# Reading the interface of a minibinder for a thioredoxin domain

The target is a thioredoxin domain-containing protein from Pseudomonadota, and the sequence shown may be just one domain of it. The binder is a 64-residue miniprotein.

Target sequence: MALTMMTRLPVQAAEVGHPAPRFELPGRAGAISLDAYKGKVVYLDFWASWCGPCKQSFPWMNTMQERYRDQGLRVVAINVDQKSDDASSFLKDNPASFDIAFDPAGKTPLVYDNKGMPGSVLIGPDGKVLMVHSGFKQQERAELERRIQLALAAAGNAR

Starting binder: MKKLGFTIKRVNGMLWAKSDEDPNPVLLGTKPKFSDEESREALRKYVKENKIKNFDESRVKFLD

Co-folded model of the target and the binder:
Amino acid sequence: MALTMMTRLPVQAAEVGHPAPRFELPGRAGAISLDAYKGKVVYLDFWASWCGPCKQSFPWMNTMQERYRDQGLRVVAINVDQKSDDASSFLKDNPASFDIAFDPAGKTPLVYDNKGMPGSVLIGPDGKVLMVHSGFKQQERAELERRIQLALAAAGNAR
Amino acid sequence: MKKLGFTIKRVNGMLWAKSDEDPNPVLLGTKPKFSDEESREALRKYVKENKIKNFDESRVKFLD
């Protein structure tokens, strides 16, 4: 029995310094589980086909994945569309080299207390939240990348 | 000062809103179903909490 009833606890689910909530969701090539990324820095993204700024964030996330994969970055994007055709149409027009998970019931963003679209959570190699960010604006790209670089550097120093 | 409208999207018990000037939606609330009036009430609360001075409720659109 999953702890889906964890939404009854007003835990600071995606709060800096606290463990990120677990999930296991269908992906394009099998299940996507947060636990599988232990030891990696995870850039977690909530997105929907109706989200205009997600069209700008996807190319940037592709670049981040390519640039930092070998340093231990994993980009994981959770779709919250109810209809799979809407998600598939978006992905055809906005291809992703990073992992895609599907949550048509919209439960994971509720557990995370996600308030943005796109909504972003940076998670350290120990599973703790390092950053929560709402939205995506072009002028924020440099600062978001700096936060990723800091997380990767901190993970390397801890080894 | 230009009057500020909002677009509302309701999906999976989530109430999303974006202003005319910021394409990034924000979550206003969650419940199984939001009526149009409940959506407007949530938006008015958001506007008050964020001290948005130029909000014009007649410029609210529902995307669905």
């Amino acid at each position: 029995m999953a702890l889906t009833m964890m939404t009854r606890l007003p835990v600071q689910a995606a709060e800096v310094g606290h463990p990120a909530p677990r999930f296991e969701l269908p992906g394009r090539a099998g299940a996507i589980s947060l636990d599988a990324y232990k030891g990696k820095v995870v850039y977690l993204d909530f997105w929907a086909s109706w989200c205009g700024p997600c069209k700008q964030s996807f190319p940037w996330m592709n670049t981040m994945q390519e640039r930092y994969r070998d340093q231990g970055l994993r980009v994981v994007a959770i779709n919250v569309d109810q209809k799979s055709d809407d998600a598939s149409s978006f992905l055809k027009d906005n291809p992703a080299s990073f992992d895609i998970a599907f949550d048509p019931a919209g439960k994971t963003p509720l557990v995370y207390d996600n308030k943005g679209m796109p909504g972003s959570v940076l998670i350290g190699p120990d599973g703790k939240v390092l950053m929560v960010h709402s939205g995506f604006k072009q002028q924020e790209r440099a600062e978001l990348e700096r936060r990723i670089q800091l997380a990767l550097a901190a993970a390397g120093n801890a080894r | 000062m230009k009057k500020l409208g909002f677009t509302i999207k309701r999906v999976n018990g989530m109430l999303w809103a974006k202003s005319d000037e910021d394409p990034n939606p924000v979550l206003l609330g969650t419940k199984p179903k939001f009526s149009d009036e409940e959506s407007r009430e949530a938006l008015r609360k958001y506007v008050k909490e964020n001290k948005i001075k130029n909000f014009d409720e007649s410029r609210v659109k529902f995307l669905d």

The site is mostly loops, including target residues W50, C51, V80, Q82, P104 to G106, N114 to P118 and G135 to K137, with P53, P109 and L110 in helices. Nothing here is measured: all structures and binding effects are computational predictions.

Each step makes one or more swaps in the parent sequence, the best binder so far, and is compared with it.

## Step 1: Position 9

Is the predicted interaction with the target reinforced by K to R at position 9?

Result: Yes, likely reinforced. In the binder's first strand, both residues lie against target W50. Arginine's flat, positive tip may suit the aromatic ring, although the contacts show no difference. R9 enters the parent sequence.

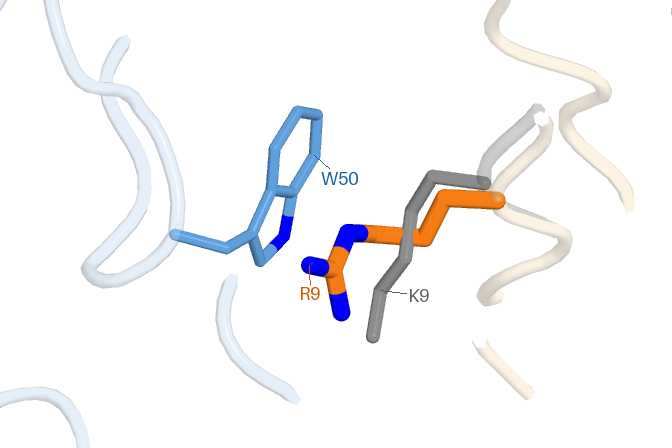
K to R at position 9 beside target W50, with the old side chain gray, the new one orange and the target blue. Only one of the repeated predictions is pictured each time, with dashes for its possible hydrogen bonds; the description keeps to bonds found in a majority of the models.

## Step 2: Position 9

Does R to Q at position 9 leave predicted binding intact?

Result: No, it impairs binding in the model. Glutamine still reaches target W50 but is shorter and neutral, suggesting that the ring prefers a long, positive neighbor. R9 stays.

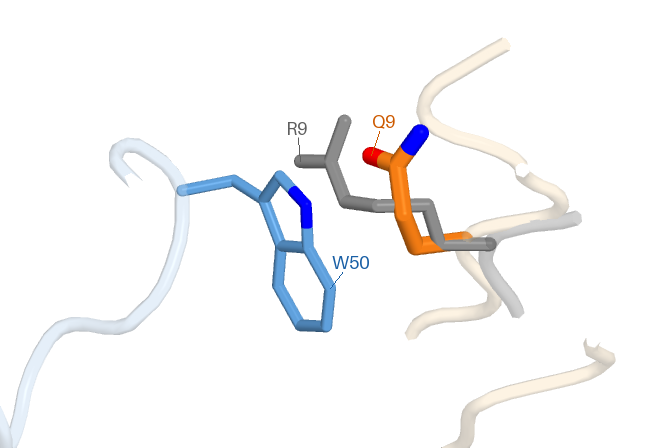
R to Q at position 9, beside target W50.

## Step 3: Position 9

Is the effect of R to E at position 9 on computed affinity positive, negative, or null?

Result: Strongly negative in the prediction. Arginine rests on target W50, whereas the glutamate variant cannot be placed reliably. A negative charge is plausibly a poor partner for the electron-rich ring. The swap is dropped.

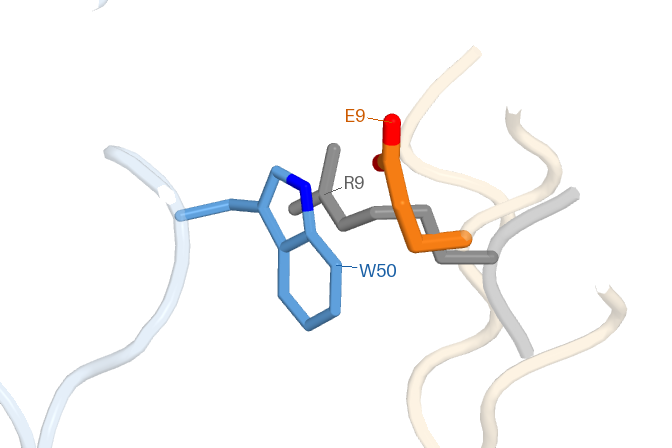
R to E at position 9, near target W50.

## Step 4: Position 11

How would you characterise the impact of V to A at position 11 on the modelled bound state?

Result: The modelled bound state is destabilised. Valine, in the first strand, leans on target Q82. Alanine makes no lasting contact, and binder N12 loses touch with target A105. A lone methyl group may offer too little here, and V11 stays.

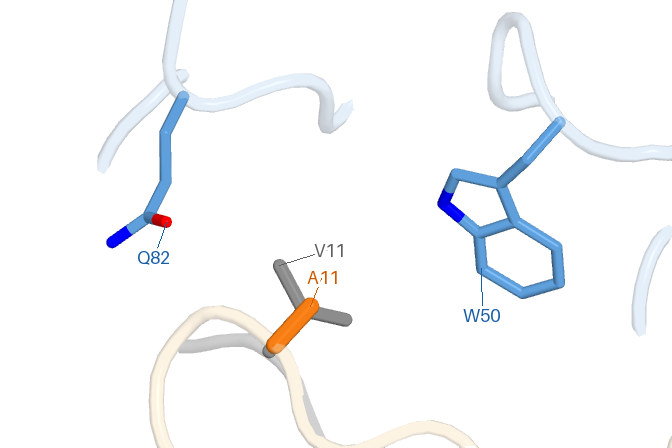
V to A at position 11, with target W50 and Q82.

## Step 5: Positions 22, 26 and 27

Would you expect D to N at position 22, V to D at position 26 and L to V at position 27 to loosen the binder's hold?

Result: Yes, the predicted hold loosens greatly, and no dependable pose emerges. In the parent sequence, loop residue D22 grazes target K137. In the third strand, V26 brushes target K115, while L27 lies against it and shares a backbone hydrogen bond. No single swap can be blamed, and none is kept.

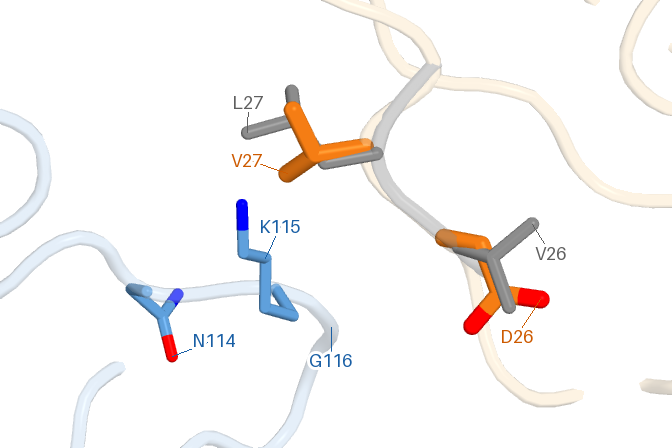
V to D at position 26 and L to V at position 27, with target N114, K115 and G116.

## Step 6: Position 25

Is the predicted interaction reinforced by P to I at position 25?

Result: No, likely undermined. Isoleucine keeps this loop's contacts with target W50 and M117, adds C51 and forms a backbone hydrogen bond with M117. However, binder W16 loses target K115, and binder N24 loses target P53. The branched side chain may be unsettling its neighbors, so P25 stays.

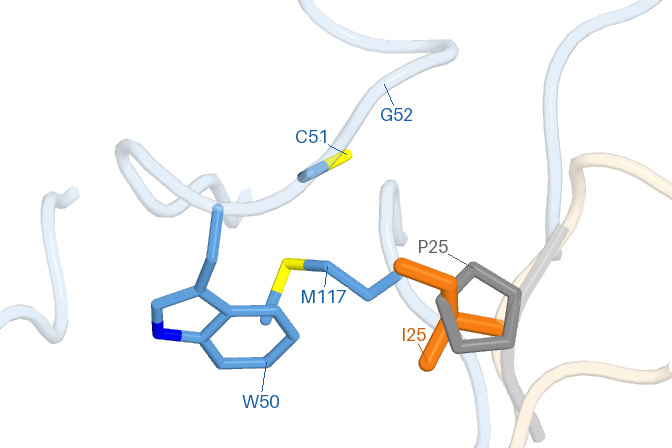
P to I at position 25, with target W50, C51, G52 and M117.

## Step 7: Position 25

Does P to F at position 25 leave predicted binding intact?

Result: Yes, and it greatly improves it in the model. Phenylalanine keeps the contact with target W50 and trades proline's packing against M117 for a backbone hydrogen bond to it. Proline has no backbone NH to donate, but isoleucine also makes this bond, so the advantage probably owes much to an aromatic ring beside W50. F25 joins the parent sequence.

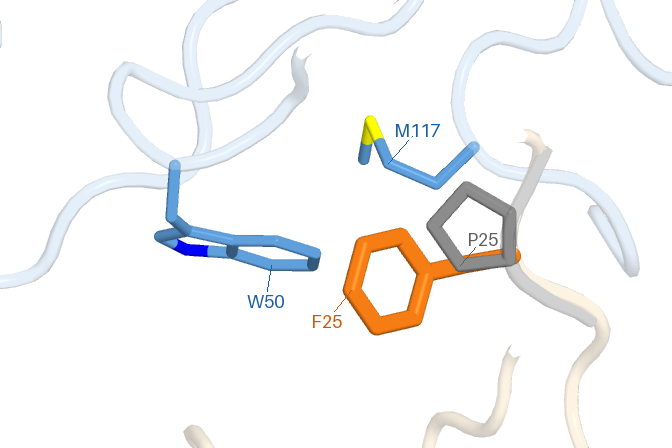
P to F at position 25, with target W50 and M117.

## Step 8: Positions 9, 16 and 25

Is the combined effect of R to K at position 9, W to Q at position 16 and F to N at position 25 positive, negative, or null?

Result: Strongly negative for predicted affinity, with no trustworthy placement. All three original residues touch target W50, and W16, in the second strand, also covers target K115, G116 and M117. Losing two aromatic rings is a plausible cause, though the swaps are not separated. All are discarded.

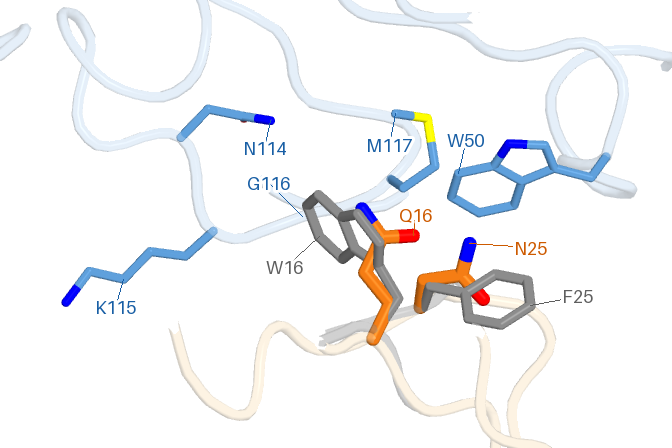
W to Q at position 16 and F to N at position 25, overlaid on the parent's pose, with target W50 and N114 to M117.

## Step 9: Positions 9, 11 and 18

How do R to K at position 9, V to S at position 11 and K to H at position 18 affect the bound state?

Result: The modelled bound state is stabilised. K9 keeps the contact with target W50. S11 exchanges valine's packing against target Q82 for light touches on W50, V80 and Q82, while position 18, in the second strand, has no stable contact either way. Binder F25 now also rests against target M117, which may help, but no one swap earns the credit. All three are carried forward.

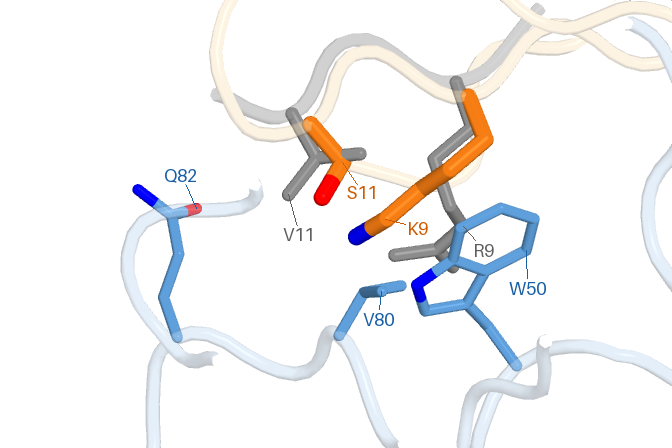
R to K at position 9 and V to S at position 11, with target W50, V80 and Q82.

## Step 10: Positions 11, 25 and 27

Would you expect S to N at position 11, F to E at position 25 and L to M at position 27 to loosen the hold?

Result: Yes, it is predicted to loosen. N11 meets target W50 and hydrogen-bonds to the V80 backbone, while E25 and M27 preserve their predecessors' contacts. The contacts do not explain the decline, though replacing a ring with an acid beside W50 is a suspect. The parent sequence stands.

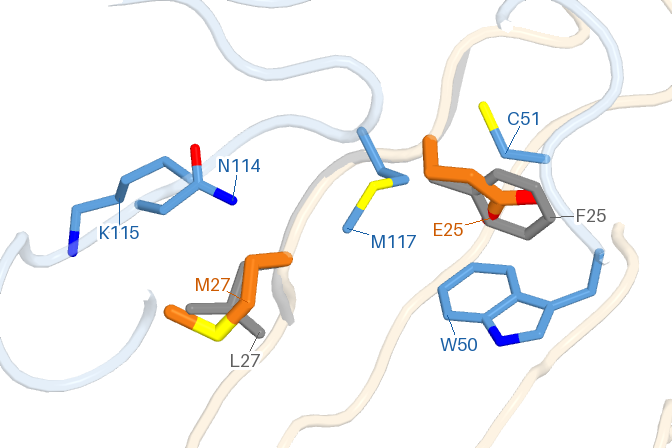
F to E at position 25 and L to M at position 27, with target W50, C51, N114, K115 and M117.

## Step 11: Position 27

Is the predicted interaction reinforced by L to V at position 27?

Result: No, likely undermined. Both the backbone hydrogen bond and the packing with target K115 survive. Valine is shorter and branches close to the backbone, so it may fit less well along the lysine's hydrocarbon chain. L27 stays.

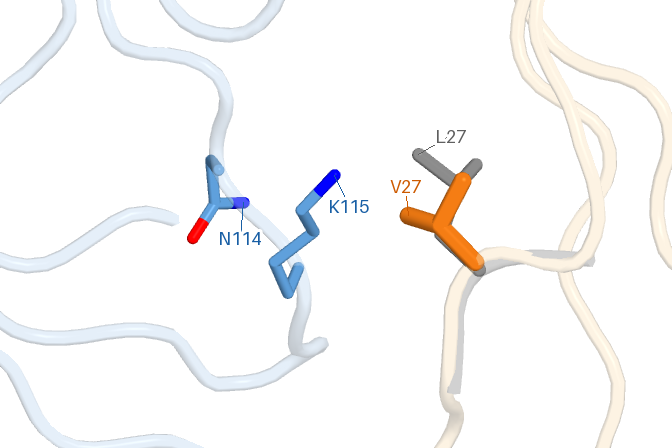
L to V at position 27, with target N114 and K115.

## Step 12: Position 27

Does L to K at position 27 leave predicted binding intact?

Result: Yes, essentially untouched in the model. Lysine retains the contacts with target K115, adding a salt bridge to target D113 and a hydrogen bond to the N114 backbone. These may only repay the cost of taking polar groups out of water. L27 is retained.

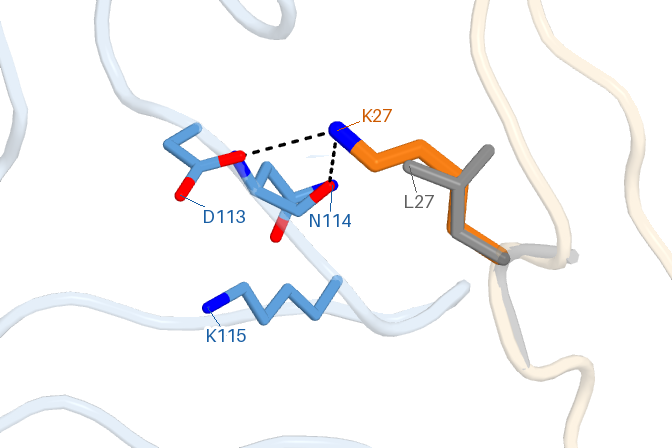
L to K at position 27, with target D113, N114 and K115.

## Step 13: Positions 9, 24 and 26

Is the combined effect of K to R at position 9, N to M at position 24 and V to R at position 26 positive, negative, or null?

Result: Strongly negative for computed affinity. R9 still meets target W50, and R26, like valine, only skims K115. In the loop, M24 touches target S134 and G135 but lacks asparagine's contact with P53 and hydrogen bond to the F136 backbone. Binder D22 also loses its salt bridge to target K137, and binder F25 its packing against M117. The loop seems disturbed, though no swap is isolated, and none is kept.

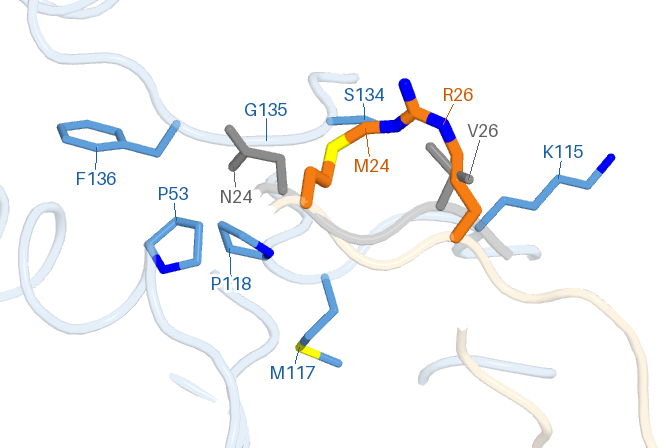
N to M at position 24 and V to R at position 26, with target residues including P53, K115, G135 and F136.

## Step 14: Position 24

How would you characterise the impact of N to D at position 24 on the bound state?

Result: The modelled bound state is about the same. Aspartate, similar in shape, keeps the contact with target G135 and the hydrogen bond to the F136 backbone. It gives up target P53 and gains a salt bridge to K137, apparently an even trade. N24 stays.

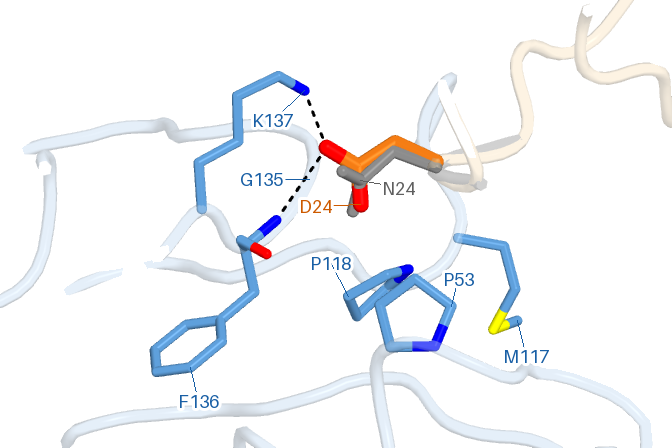
N to D at position 24, with target residues including P53, G135, F136 and K137.

## Step 15: Positions 9, 24 and 25

Would you expect K to L at position 9, N to I at position 24 and F to R at position 25 to loosen the hold?

Result: Yes, the predicted hold loosens sharply, leaving the pose uncertain. The swaps remove a positive charge and a ring from beside target W50, along with the polar side chain near the F136 backbone. Any of these could matter, and all three swaps are dropped.

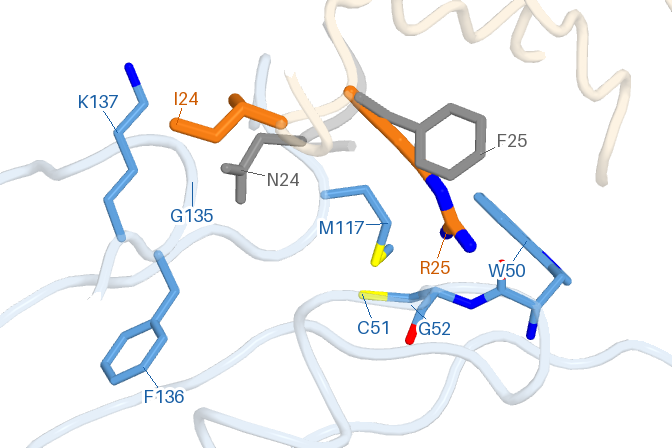
N to I at position 24 and F to R at position 25, overlaid on the parent's pose, with target residues including W50, M117 and F136.

## Step 16: Position 63

Is the predicted interaction reinforced by L to M at position 63?

Result: No, likely left as is. Near the binder's C terminus, both hydrophobic side chains only glance off target W50, so there is probably little to gain or lose. L63 remains.

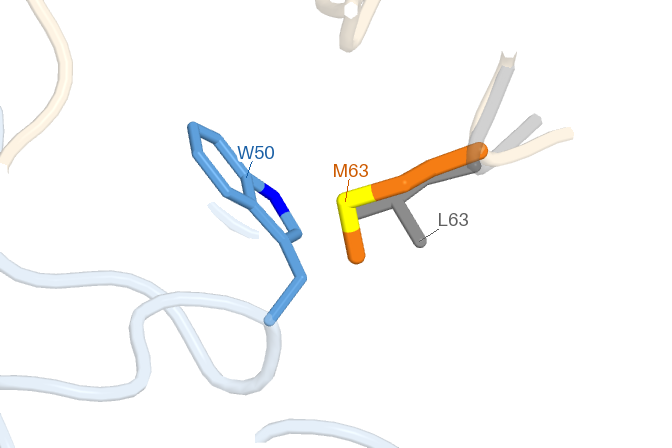
L to M at position 63, near target W50.

## Step 17: Positions 9, 22 and 25

Do K to Q at position 9, D to N at position 22 and F to Q at position 25 leave predicted binding intact?

Result: No, they severely impair it in the model. Both glutamines keep the existing contacts, but neither brings a charge or a ring to target W50. Neutral N22 loses the salt bridge to target K137. These costs may add up, and the parent sequence is unchanged.

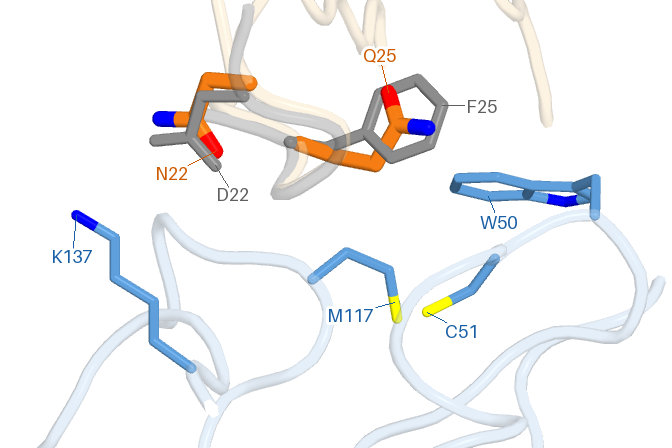
D to N at position 22 and F to Q at position 25, with target W50, C51, M117 and K137.

## Step 18: Positions 9, 27 and 63

Is the combined effect of K to R at position 9, L to I at position 27 and L to Y at position 63 positive, negative, or null?

Result: Negative for predicted affinity. R9 and I27 keep their contacts with target W50 and K115 respectively, while Y63 loses leucine's faint touch on W50. Isoleucine branches early like valine and may share its drawback, but this step cannot show that. None is kept.

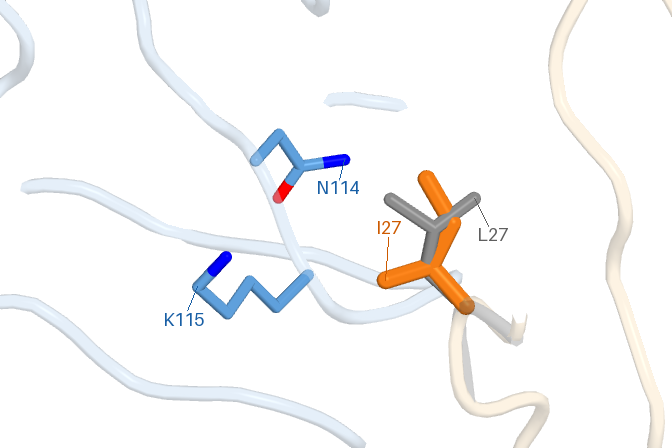
L to I at position 27, with target N114 and K115.

## What the predictions favor for this target

The best design comes from step 9. It carries V to S at position 11, K to H at position 18 and P to F at position 25, and is predicted to bind far better than the starting binder, with a confidently modelled interface.

Final binder: MKKLGFTIKRSNGMLWAHSDEDPNFVLLGTKPKFSDEESREALRKYVKENKIKNFDESRVKFLD

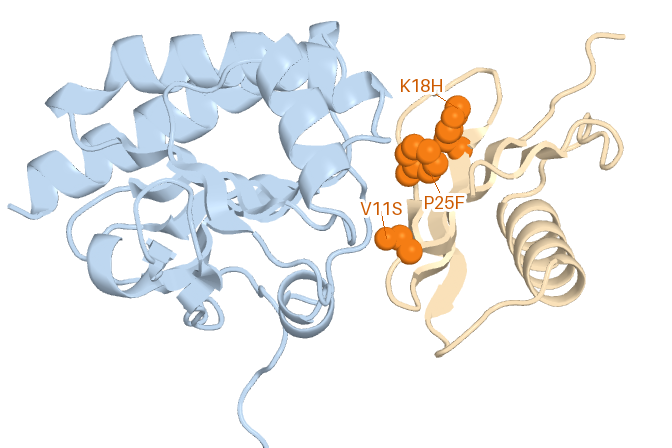
The final complex, with the target pale blue, the binder pale orange and the side chains that differ from the start as orange spheres.

The predictions favor surrounding target W50 with aromatic residues at binder positions 16 and 25 and a long, positive residue at position 9. The evidence is clearest for F25, which also bonds to the M117 backbone; W16 is never swapped alone. Glutamine and especially glutamate at position 9, and isoleucine at position 25, are best avoided.

Binder position 27 pairs with the backbone of target K115 and suits leucine or lysine better than valine. Position 24 accepts a small polar residue, N or D, that bonds to the target's F136 backbone, while acidic D22 pairs with target K137. Position 11 fares poorly with alanine, and serine is supported only in combination. Binder N12, M14 and P23, never varied, complete the interface around target Q82, L110 and P53 respectively.

Above all, the models favor keeping the aromatic cluster and the loop from positions 22 to 25 in place. Extra polar contacts alone do not guarantee better predicted binding.